Edits to an antibody Fv against a Chamaesiphon bL12 domain protein

The target is the large ribosomal subunit protein bL12 C-terminal domain-containing protein from Chamaesiphon.

Target sequence: MCESDGFGLIITDVGESRAKVFYIVRQLTAKSPKDVKAILDNPDEVIIASGNKRKIGGIASDLEKVGAKIRII

Starting Fv, numbered sequentially along each chain: VH: EVQLVESGGSVVQPGRALRLSCAASGITFDDYSMYWVRQAPGKGLEWLGYIIGFIGSTYYADSVKGRFTISRDNSKNTLYLQMNSLRIEDTAVYYCAKASYDEDNYGYYIEVWGQGTTVTVSS VL: QSVLTQPRSVSGSPGQSVTISCTGTSSDIGGSDAVSWYQQHPGKAPKFMIYDVSNRASGVPDRFSGSKSGNTASLIISGLQAEDEADYYCSSHTPGGKEVFGGGTQLTVL

Structure prediction before any mutation:
Amino acid sequence: MCESDGFGLIITDVGESRAKVFYIVRQLTAKSPKDVKAILDNPDEVIIASGNKRKIGGIASDLEKVGAKIRII
Amino acid sequence: EVQLVESGGSVVQPGRALRLSCAASGITFDDYSMYWVRQAPGKGLEWLGYIIGFIGSTYYADSVKGRFTISRDNSKNTLYLQMNSLRIEDTAVYYCAKASYDEDNYGYYIEVWGQGTTVTVSS
Amino acid sequence: QSVLTQPRSVSGSPGQSVTISCTGTSSDIGGSDAVSWYQQHPGKAPKFMIYDVSNRASGVPDRFSGSKSGNTASLIISGLQAEDEADYYCSSHTPGGKEVFGGGTQLTVL
């Protein structure tokens, strides 16, 4: 089954477990510690991952499991 | 303090299945991402996949996707690699490894490796 | 074969410096700040040395350093010692959440 590419993921609220969110973002996006710190300090600003619905939904679910809030666009 | 011990490697024929185990000590197992990496004789390291700590999601290299499955049993502090439809090119030493998180530098890295277990696929 | 290209071998004399290169694509190296280096002595498991391009693991001597420029990461070993003779591998997290290793470099200390 083909799915549309072009979905983006934004973290809108880091939640109570910043270290776990930081770790998962580092592991799934390959961004530097500096870039991830900026993303988590300034939520709702940066698309941190993009791809098809299944990929983005999976990452969103992973982040939600550690307490982050996300928006898919 | 953290130790990883792989087991289950053997000599098997092509087309067969094999399950490897990685026993961990010195950690609370589900807090850390765990990796499988292999090294064919005389060759370099090849990442196979990982299971993310806290949440249990799995990710795989394209070369083994659909044939290999990573799982864990947190009550036994054991990571597994289920290998199906084995091929001669799967012959390698298989390592498990543990990721760590450096709070001071926010680093993420594969820190602790087991000694490896050998799988030989031959007819 | 690996996606990351390393020289097959390098050599140096005790006290000298060597550089081991690790070249990839713009996505594998140029766009990744999660480059690591590992040392592997014969018959042993890999030993973690460098993470995030340039940060040394605990216990690694400061004569080991890392850098990156463009699509090439480098491991620099100064003040070579006999125990540095080993195979060295780079790795990178890629933007797709996957790990890729270099093909390895055999360092000989003469």

All structures and changes in binding described here are computed predictions, not measurements.

Design 1. Light-chain D52N/T94Y alters D52 in CDR-L2, which forms a salt bridge with target R26 and rests against P33, and T94 in CDR-L3, which grazes target A30. The double mutation is predicted to compromise affinity, so the starting Fv remains the running best. Light-chain N52 only hydrogen-bonds to target R26, Y94 finds no stable partner, and heavy-chain contacts with target Y23 and L28 thin out. Losing the charge pair is a plausible cause, although the edits are not separated.

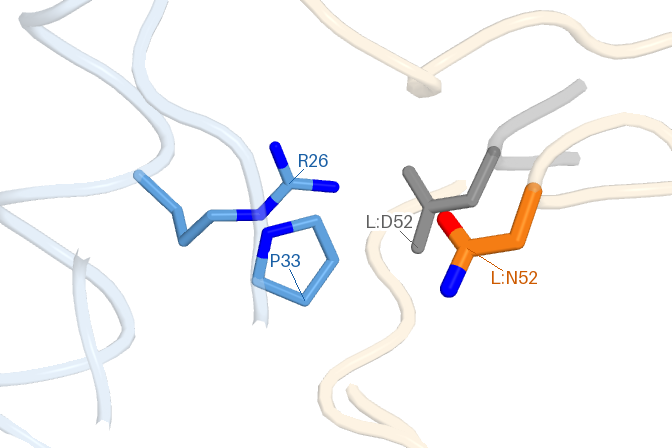
Light-chain D52N beside target R26 and P33, with the old side chain in gray, the new one in orange and target residues in blue. Throughout, dashed lines are the polar contacts of just the one model drawn; a bond that most other predictions lack is treated as absent in the text.

Design 2. Heavy-chain Y106G removes a CDR-H3 ring that lies against target F22, at a position whose backbone hydrogen-bonds to target R26. Once Y106G is in the sequence, affinity is expected to be about unchanged, and the edit is not kept. Glycine only brushes target F22, Y23 and R26. New packing by heavy-chain I52, I55 and E103, on target Q27, I24 and A19 respectively, may compensate.

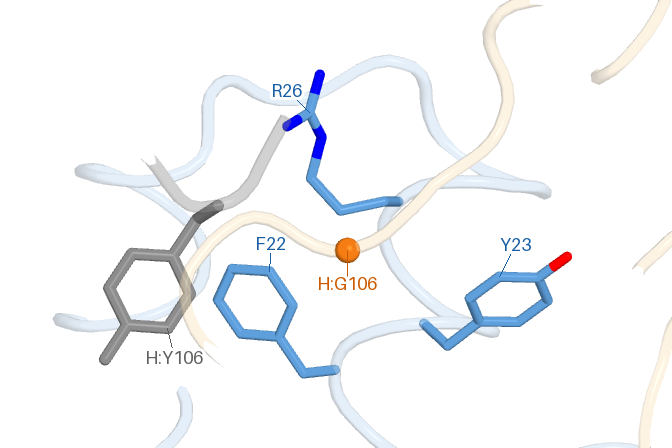
Heavy-chain Y106G with target F22, Y23 and R26, the old binder superposed on the new pose.

Design 3. Heavy-chain Y59V replaces a CDR-H2 tyrosine that sits against target L28 and hydrogen-bonds to D62. For this variant, predicted affinity declines, and the running best stands. Valine makes no lasting target contact, probably because it is too short and has no hydroxyl. The extra packing seen in design 2 reappears but seems insufficient here.

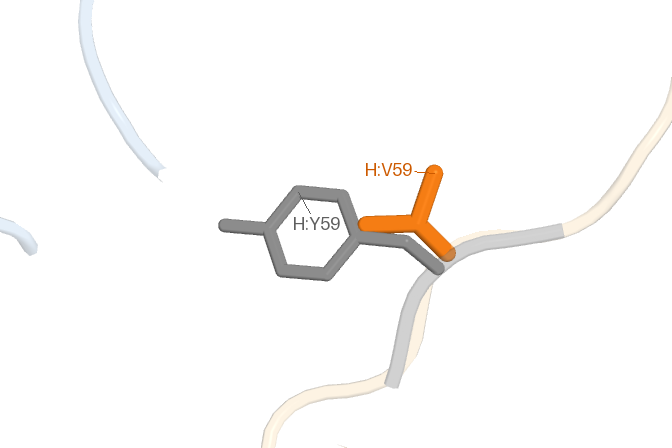
Heavy-chain Y59V, the old binder superposed on the new pose, with no target residue near enough to draw.

Design 4. Heavy-chain Y106F takes just the hydroxyl from the tyrosine beside target F22 and R26. Its modelled effect is to leave affinity about the same, and it is not adopted. Phenylalanine preserves both the packing on F22 and the backbone hydrogen bond to R26, suggesting that the hydroxyl adds little.

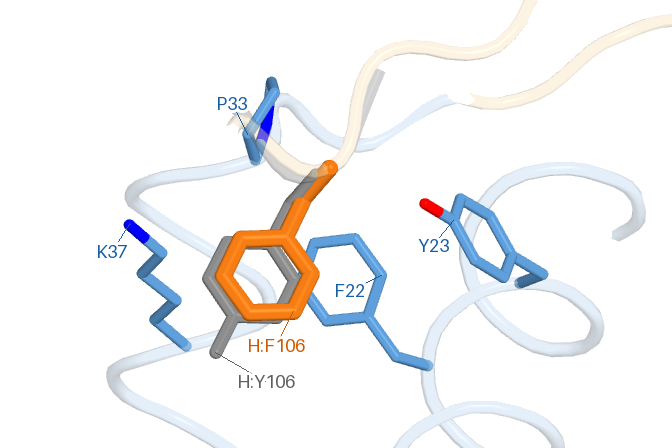
Heavy-chain Y106F with target F22, Y23, P33 and K37.

Design 5. Heavy-chain F54Q is paired with light-chain D33T. F54 in CDR-H2 lies against target K20 and Y23, while D33 in CDR-L1 contacts target S32 near the similarly charged D35. The pair lowers computed affinity and is set aside. Glutamine touches and hydrogen-bonds to target K20 but leaves Y23, which also loses its backbone hydrogen bond with heavy-chain S33. Threonine holds target S32 without the charge repulsion. Lost aromatic packing may outweigh that relief, though either edit could be responsible.

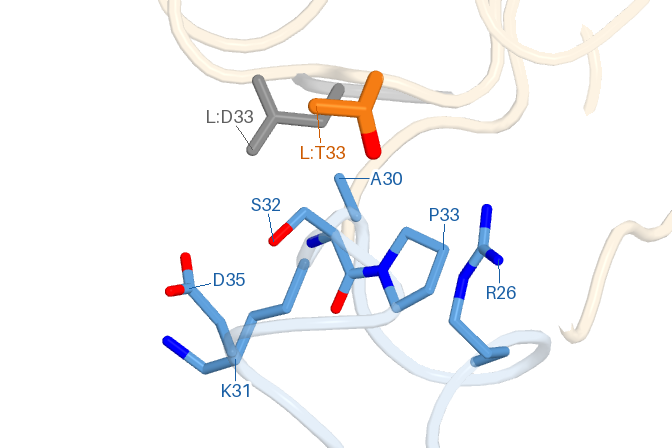
Light-chain D33T with target R26, A30, K31, S32, P33 and D35.

Design 6. Heavy-chain Y59Q puts a flexible polar side chain in place of the tyrosine contacting target L28 and D62. With Y59Q in the sequence, predicted affinity is lower, so tyrosine stays. Glutamine, like valine, engages neither residue steadily. Hydrogen-bonding ability alone appears inadequate; the ring probably both covers the leucine and positions the hydroxyl at the aspartate.

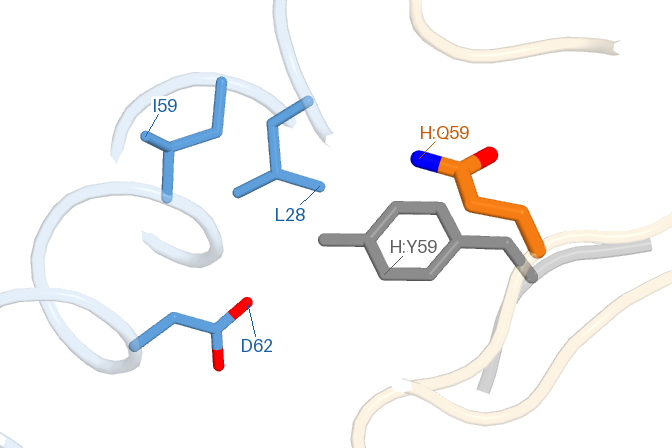
Heavy-chain Y59Q with target L28, I59 and D62.

Design 7. Light-chain A34M/G96D changes A34 in CDR-L1, which just reaches target R26 and A30, and G96 in CDR-L3, which skims target L28. For this variant, predicted affinity improves, and it becomes the running best. Methionine packs against R26 and A30, while aspartate lies at the fringe of target L28 and K55. Light-chain D33 gains a hydrogen bond to the target S32 backbone, although heavy-chain S33 and F54 lose contacts with target Y23. Better filling and an acid near a lysine could each help, and neither can be credited alone.

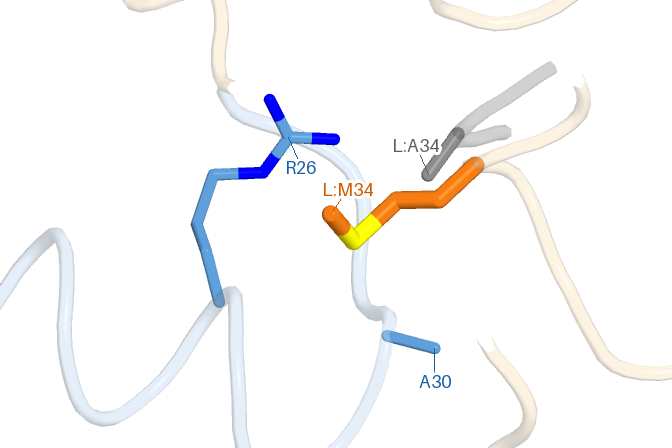
Light-chain A34M with target R26 and A30.

Design 8. Heavy-chain Y106L accompanies light-chain S32E. Y106 now meets target F22, P33 and K37 and retains its backbone bond to R26; the CDR-L1 serine lightly touches target A30. The modelled effect is to lower affinity, and design 7 remains the running best. Leucine keeps all but the K37 contact and glutamate settles against A30, but light-chain D33 loses its hydrogen bonds to the target backbone at A30 and S32. That disturbance may be the cost, though the edits are confounded.

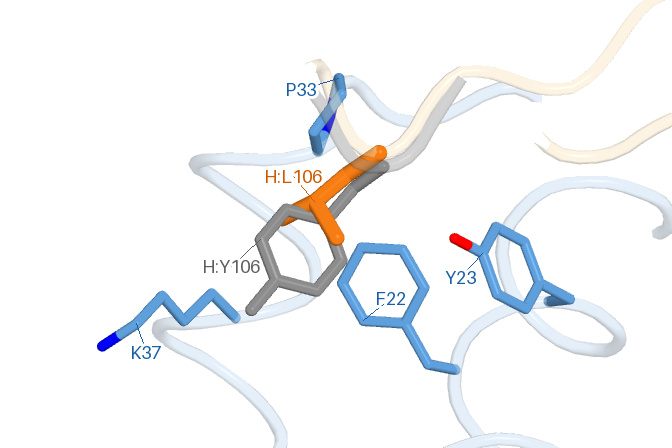
Heavy-chain Y106L with target F22, Y23, P33 and K37.

Design 9. Heavy-chain N105S/G107A alters CDR-H3 residues in marginal contact, N105 with target P33 and G107 with target Y23 and R26. The double mutation is predicted to spare affinity and is not carried forward. Both replacements remain peripheral, and heavy-chain Y106 trades target P33 for Y23, apparently an even exchange.

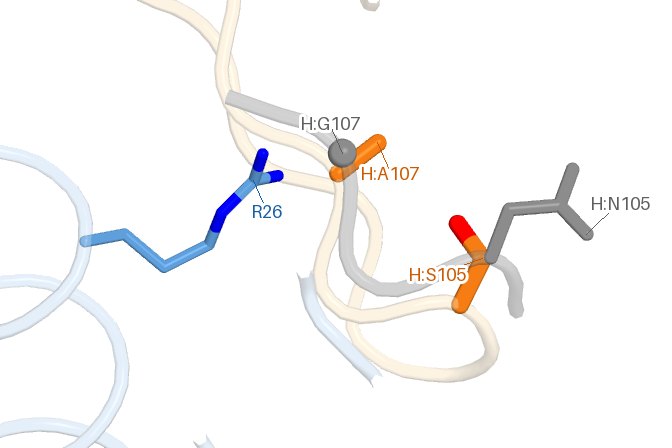
Heavy-chain N105S/G107A with target R26.

Design 10. Heavy-chain Y106F is applied to design 7, where the tyrosine contacts target F22, R26, P33 and K37. Once it is in the sequence, expected affinity is essentially unchanged, as is the running best. Only the K37 contact disappears, again suggesting a dispensable hydroxyl.

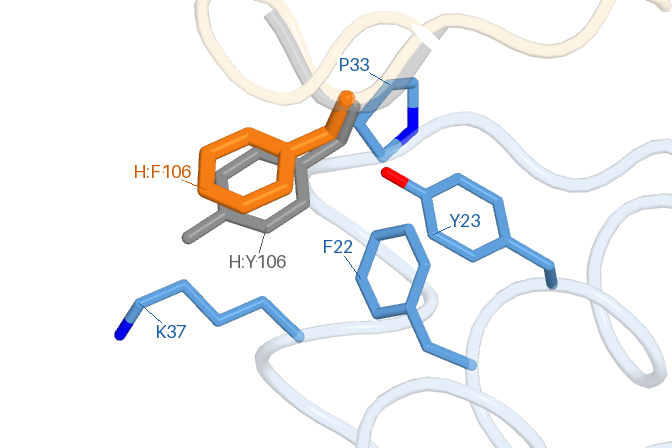
Heavy-chain Y106F alongside target F22, Y23, P33 and K37.

Design 11. Heavy-chain F29S shrinks a CDR-H1 residue that has no persistent target contact. For the F29S variant, computed affinity improves, making it the running best. Serine does not engage the target either, but nearby heavy-chain Y32 now packs against target Y23 and heavy-chain S33 recovers its hydrogen bonds to that residue, while heavy-chain I52 leaves target L28. The benefit is probably indirect, with the smaller side chain letting the loop settle around Y23.

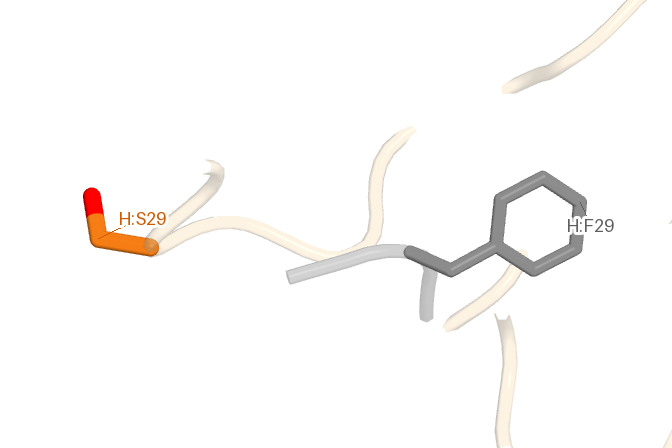
Heavy-chain F29S, the old binder superposed on the new pose, with no target residue within drawing range.

Design 12. Heavy-chain E103D shortens a CDR-H3 acid that lacks a stable target partner in the running best. Its predicted effect is to lower affinity, and it is dropped. Aspartate merely grazes target Y23, and the contacts do not explain the decline.

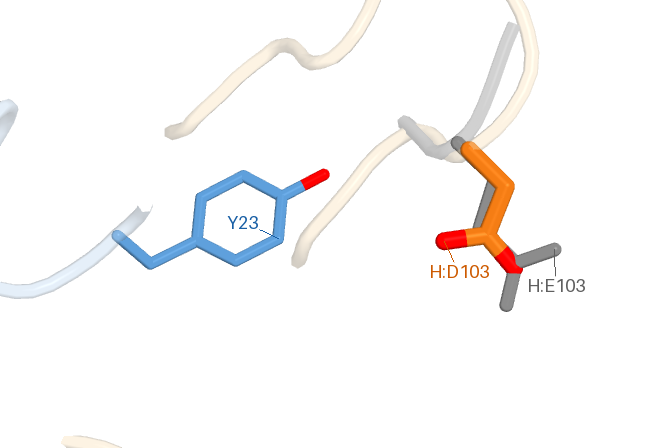
Heavy-chain E103D with target Y23.

Design 13. Heavy-chain Y106F is combined with light-chain H93G. Y106 contacts target F22 and R26, while H93 in CDR-L3 rests on target Q27 and hydrogen-bonds to its backbone. The combination compromises predicted affinity, leaving design 11 the running best. Phenylalanine keeps the tyrosine's contacts and adds target P33, whereas glycine gives up Q27. Light-chain P95 leaves target A30, and light-chain G97 gains a backbone bond to target L28. Since Y106F alone is neutral in earlier backgrounds, H93G is the likelier cause, perhaps through a loosened loop.

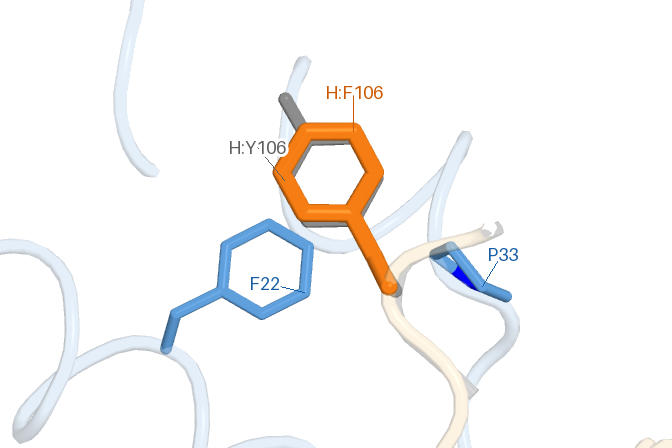
Heavy-chain Y106F with target F22 and P33.

Design 14. Light-chain E99L makes a CDR-L3 acid hydrophobic, at a position without steady target contact. Once E99L is in the sequence, predicted affinity is higher, and this becomes the running best. Leucine also stays off the target, and light-chain H93 and P95 lose their contacts with target Q27 and A30, respectively. These changes do not account for the gain; an effect on loop conformation is one possibility.

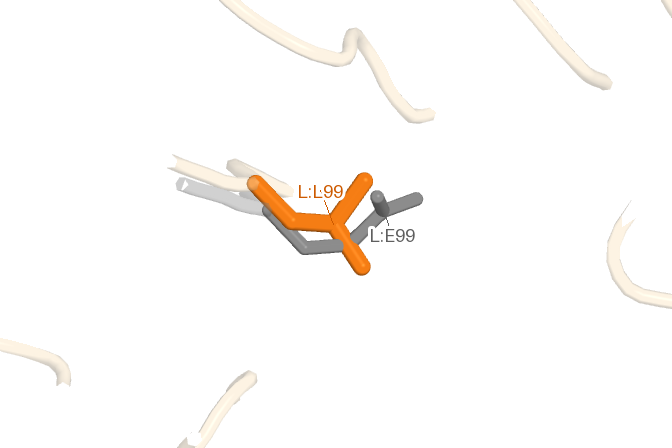
Light-chain E99L, with no target residue close enough to appear.

Design 15. Heavy-chain F54I comes with light-chain S32K. F54 now nestles among target K20, Y23, I24 and V66, and the serine brushes target A30. For this variant, modelled affinity declines sharply, and neither edit is kept. Isoleucine retains only K20, while lysine contacts A30 but approaches the positive target K31. Heavy-chain Y32 and I55 lose packing on target Y23 and I24, and light-chain D33 loses its backbone bond to A30. Poorer filling and charge repulsion may both contribute.

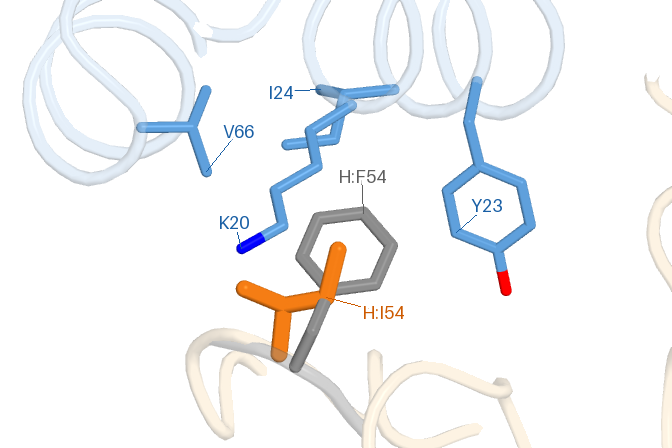
Heavy-chain F54I with target K20, Y23, I24 and V66.

Design 16. Heavy-chain Y108E replaces a CDR-H3 tyrosine that lies against target Y23 and Q27 and hydrogen-bonds to the latter. The computed effect is to keep affinity roughly level, and design 14 stands. Glutamate hydrogen-bonds to both residues and still packs against Y23, which heavy-chain I52 now also touches. These contacts plausibly make up for the ring.

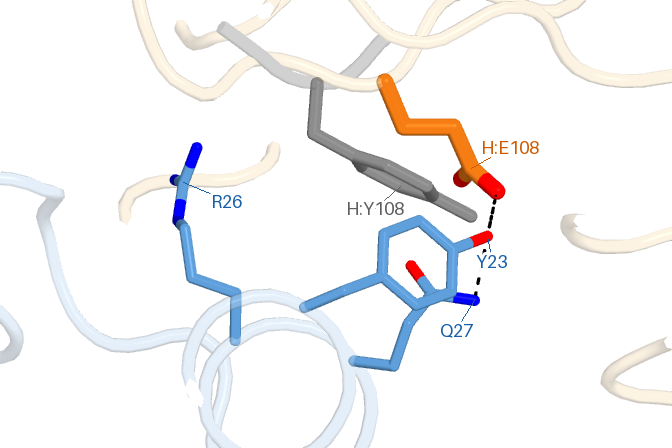
Heavy-chain Y108E with target Y23, R26 and Q27.

Design 17. Light-chain G97R adds a long, charged side chain to a CDR-L3 glycine whose backbone hydrogen-bonds to that of target L28. The mutation is predicted to compromise affinity and is not retained. Arginine packs against target Q27 and L28 and forms a salt bridge with D62, but the backbone bond disappears. So do the heavy-chain Y35 hydrogen bond to target Q27 and the packing of heavy-chain I55 and Y59 on target I24 and L28. Arginine seems to crowd a surface the heavy chain already occupies.

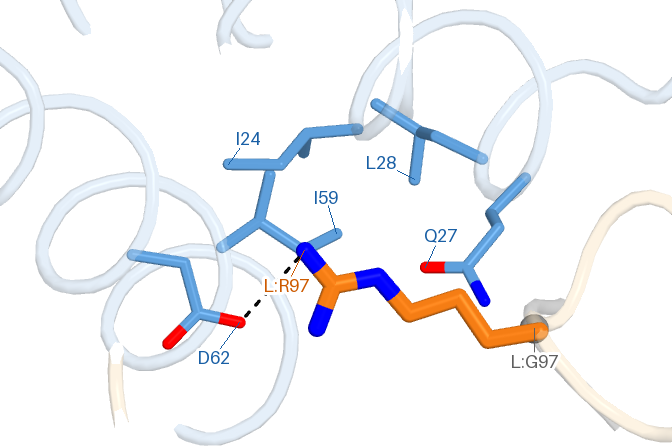
Light-chain G97R with target I24, Q27, L28, I59 and D62.

The overall best is design 14, carrying heavy-chain F29S and light-chain A34M/G96D/E99L. Its predicted binding is far better than that of the starting Fv, and its interface is modelled with confidence.

Final sequence: VH: EVQLVESGGSVVQPGRALRLSCAASGITSDDYSMYWVRQAPGKGLEWLGYIIGFIGSTYYADSVKGRFTISRDNSKNTLYLQMNSLRIEDTAVYYCAKASYDEDNYGYYIEVWGQGTTVTVSS VL: QSVLTQPRSVSGSPGQSVTISCTGTSSDIGGSDMVSWYQQHPGKAPKFMIYDVSNRASGVPDRFSGSKSGNTASLIISGLQAEDEADYYCSSHTPDGKLVFGGGTQLTVL

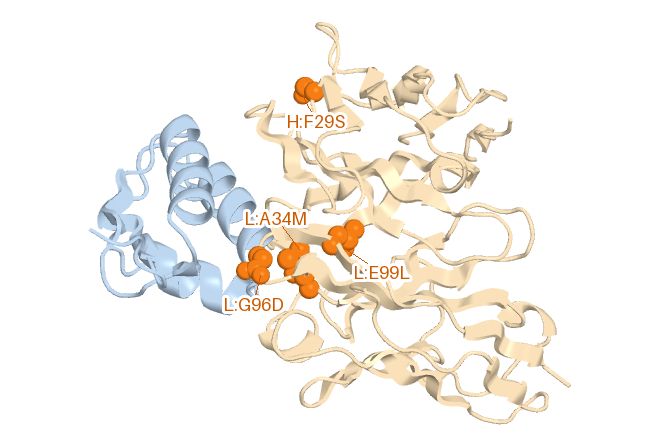
The final complex, with the target in pale blue, the binder in pale orange and side chains that differ from the start as orange spheres.

The predictions favor a binder that surrounds the target helix bearing Y23, R26, Q27 and L28 with rings and hydrogen-bonding groups. Heavy-chain Y32, S33, Y35, Y50, I52, Y101 and Y108 enclose target Y23 and Q27. Tyrosine is preferred at heavy-chain 59 to span target L28 and D62, and paired edits suggest an aromatic ring at heavy-chain 54 for the patch formed by target K20, Y23, I24 and V66. Heavy-chain 106 tolerates phenylalanine or glycine, and 108 tolerates glutamate.

On the light chain, the favored arrangement has acids at 52 and 96, which in the final model form salt bridges with target R26 and K55, and methionine at 34 against target R26 and A30, although none is tested alone. Light-chain D33 and G97 bond to the target backbone. Away from direct contact, the predictions prefer serine at heavy-chain 29, glutamate over aspartate at heavy-chain 103, and leucine at light-chain 99. They disfavor valine or glutamine at heavy-chain 59, arginine at light-chain 97 even with its added salt bridge, and, less certainly, glycine at light-chain 93 or a charge of either sign at light-chain 32.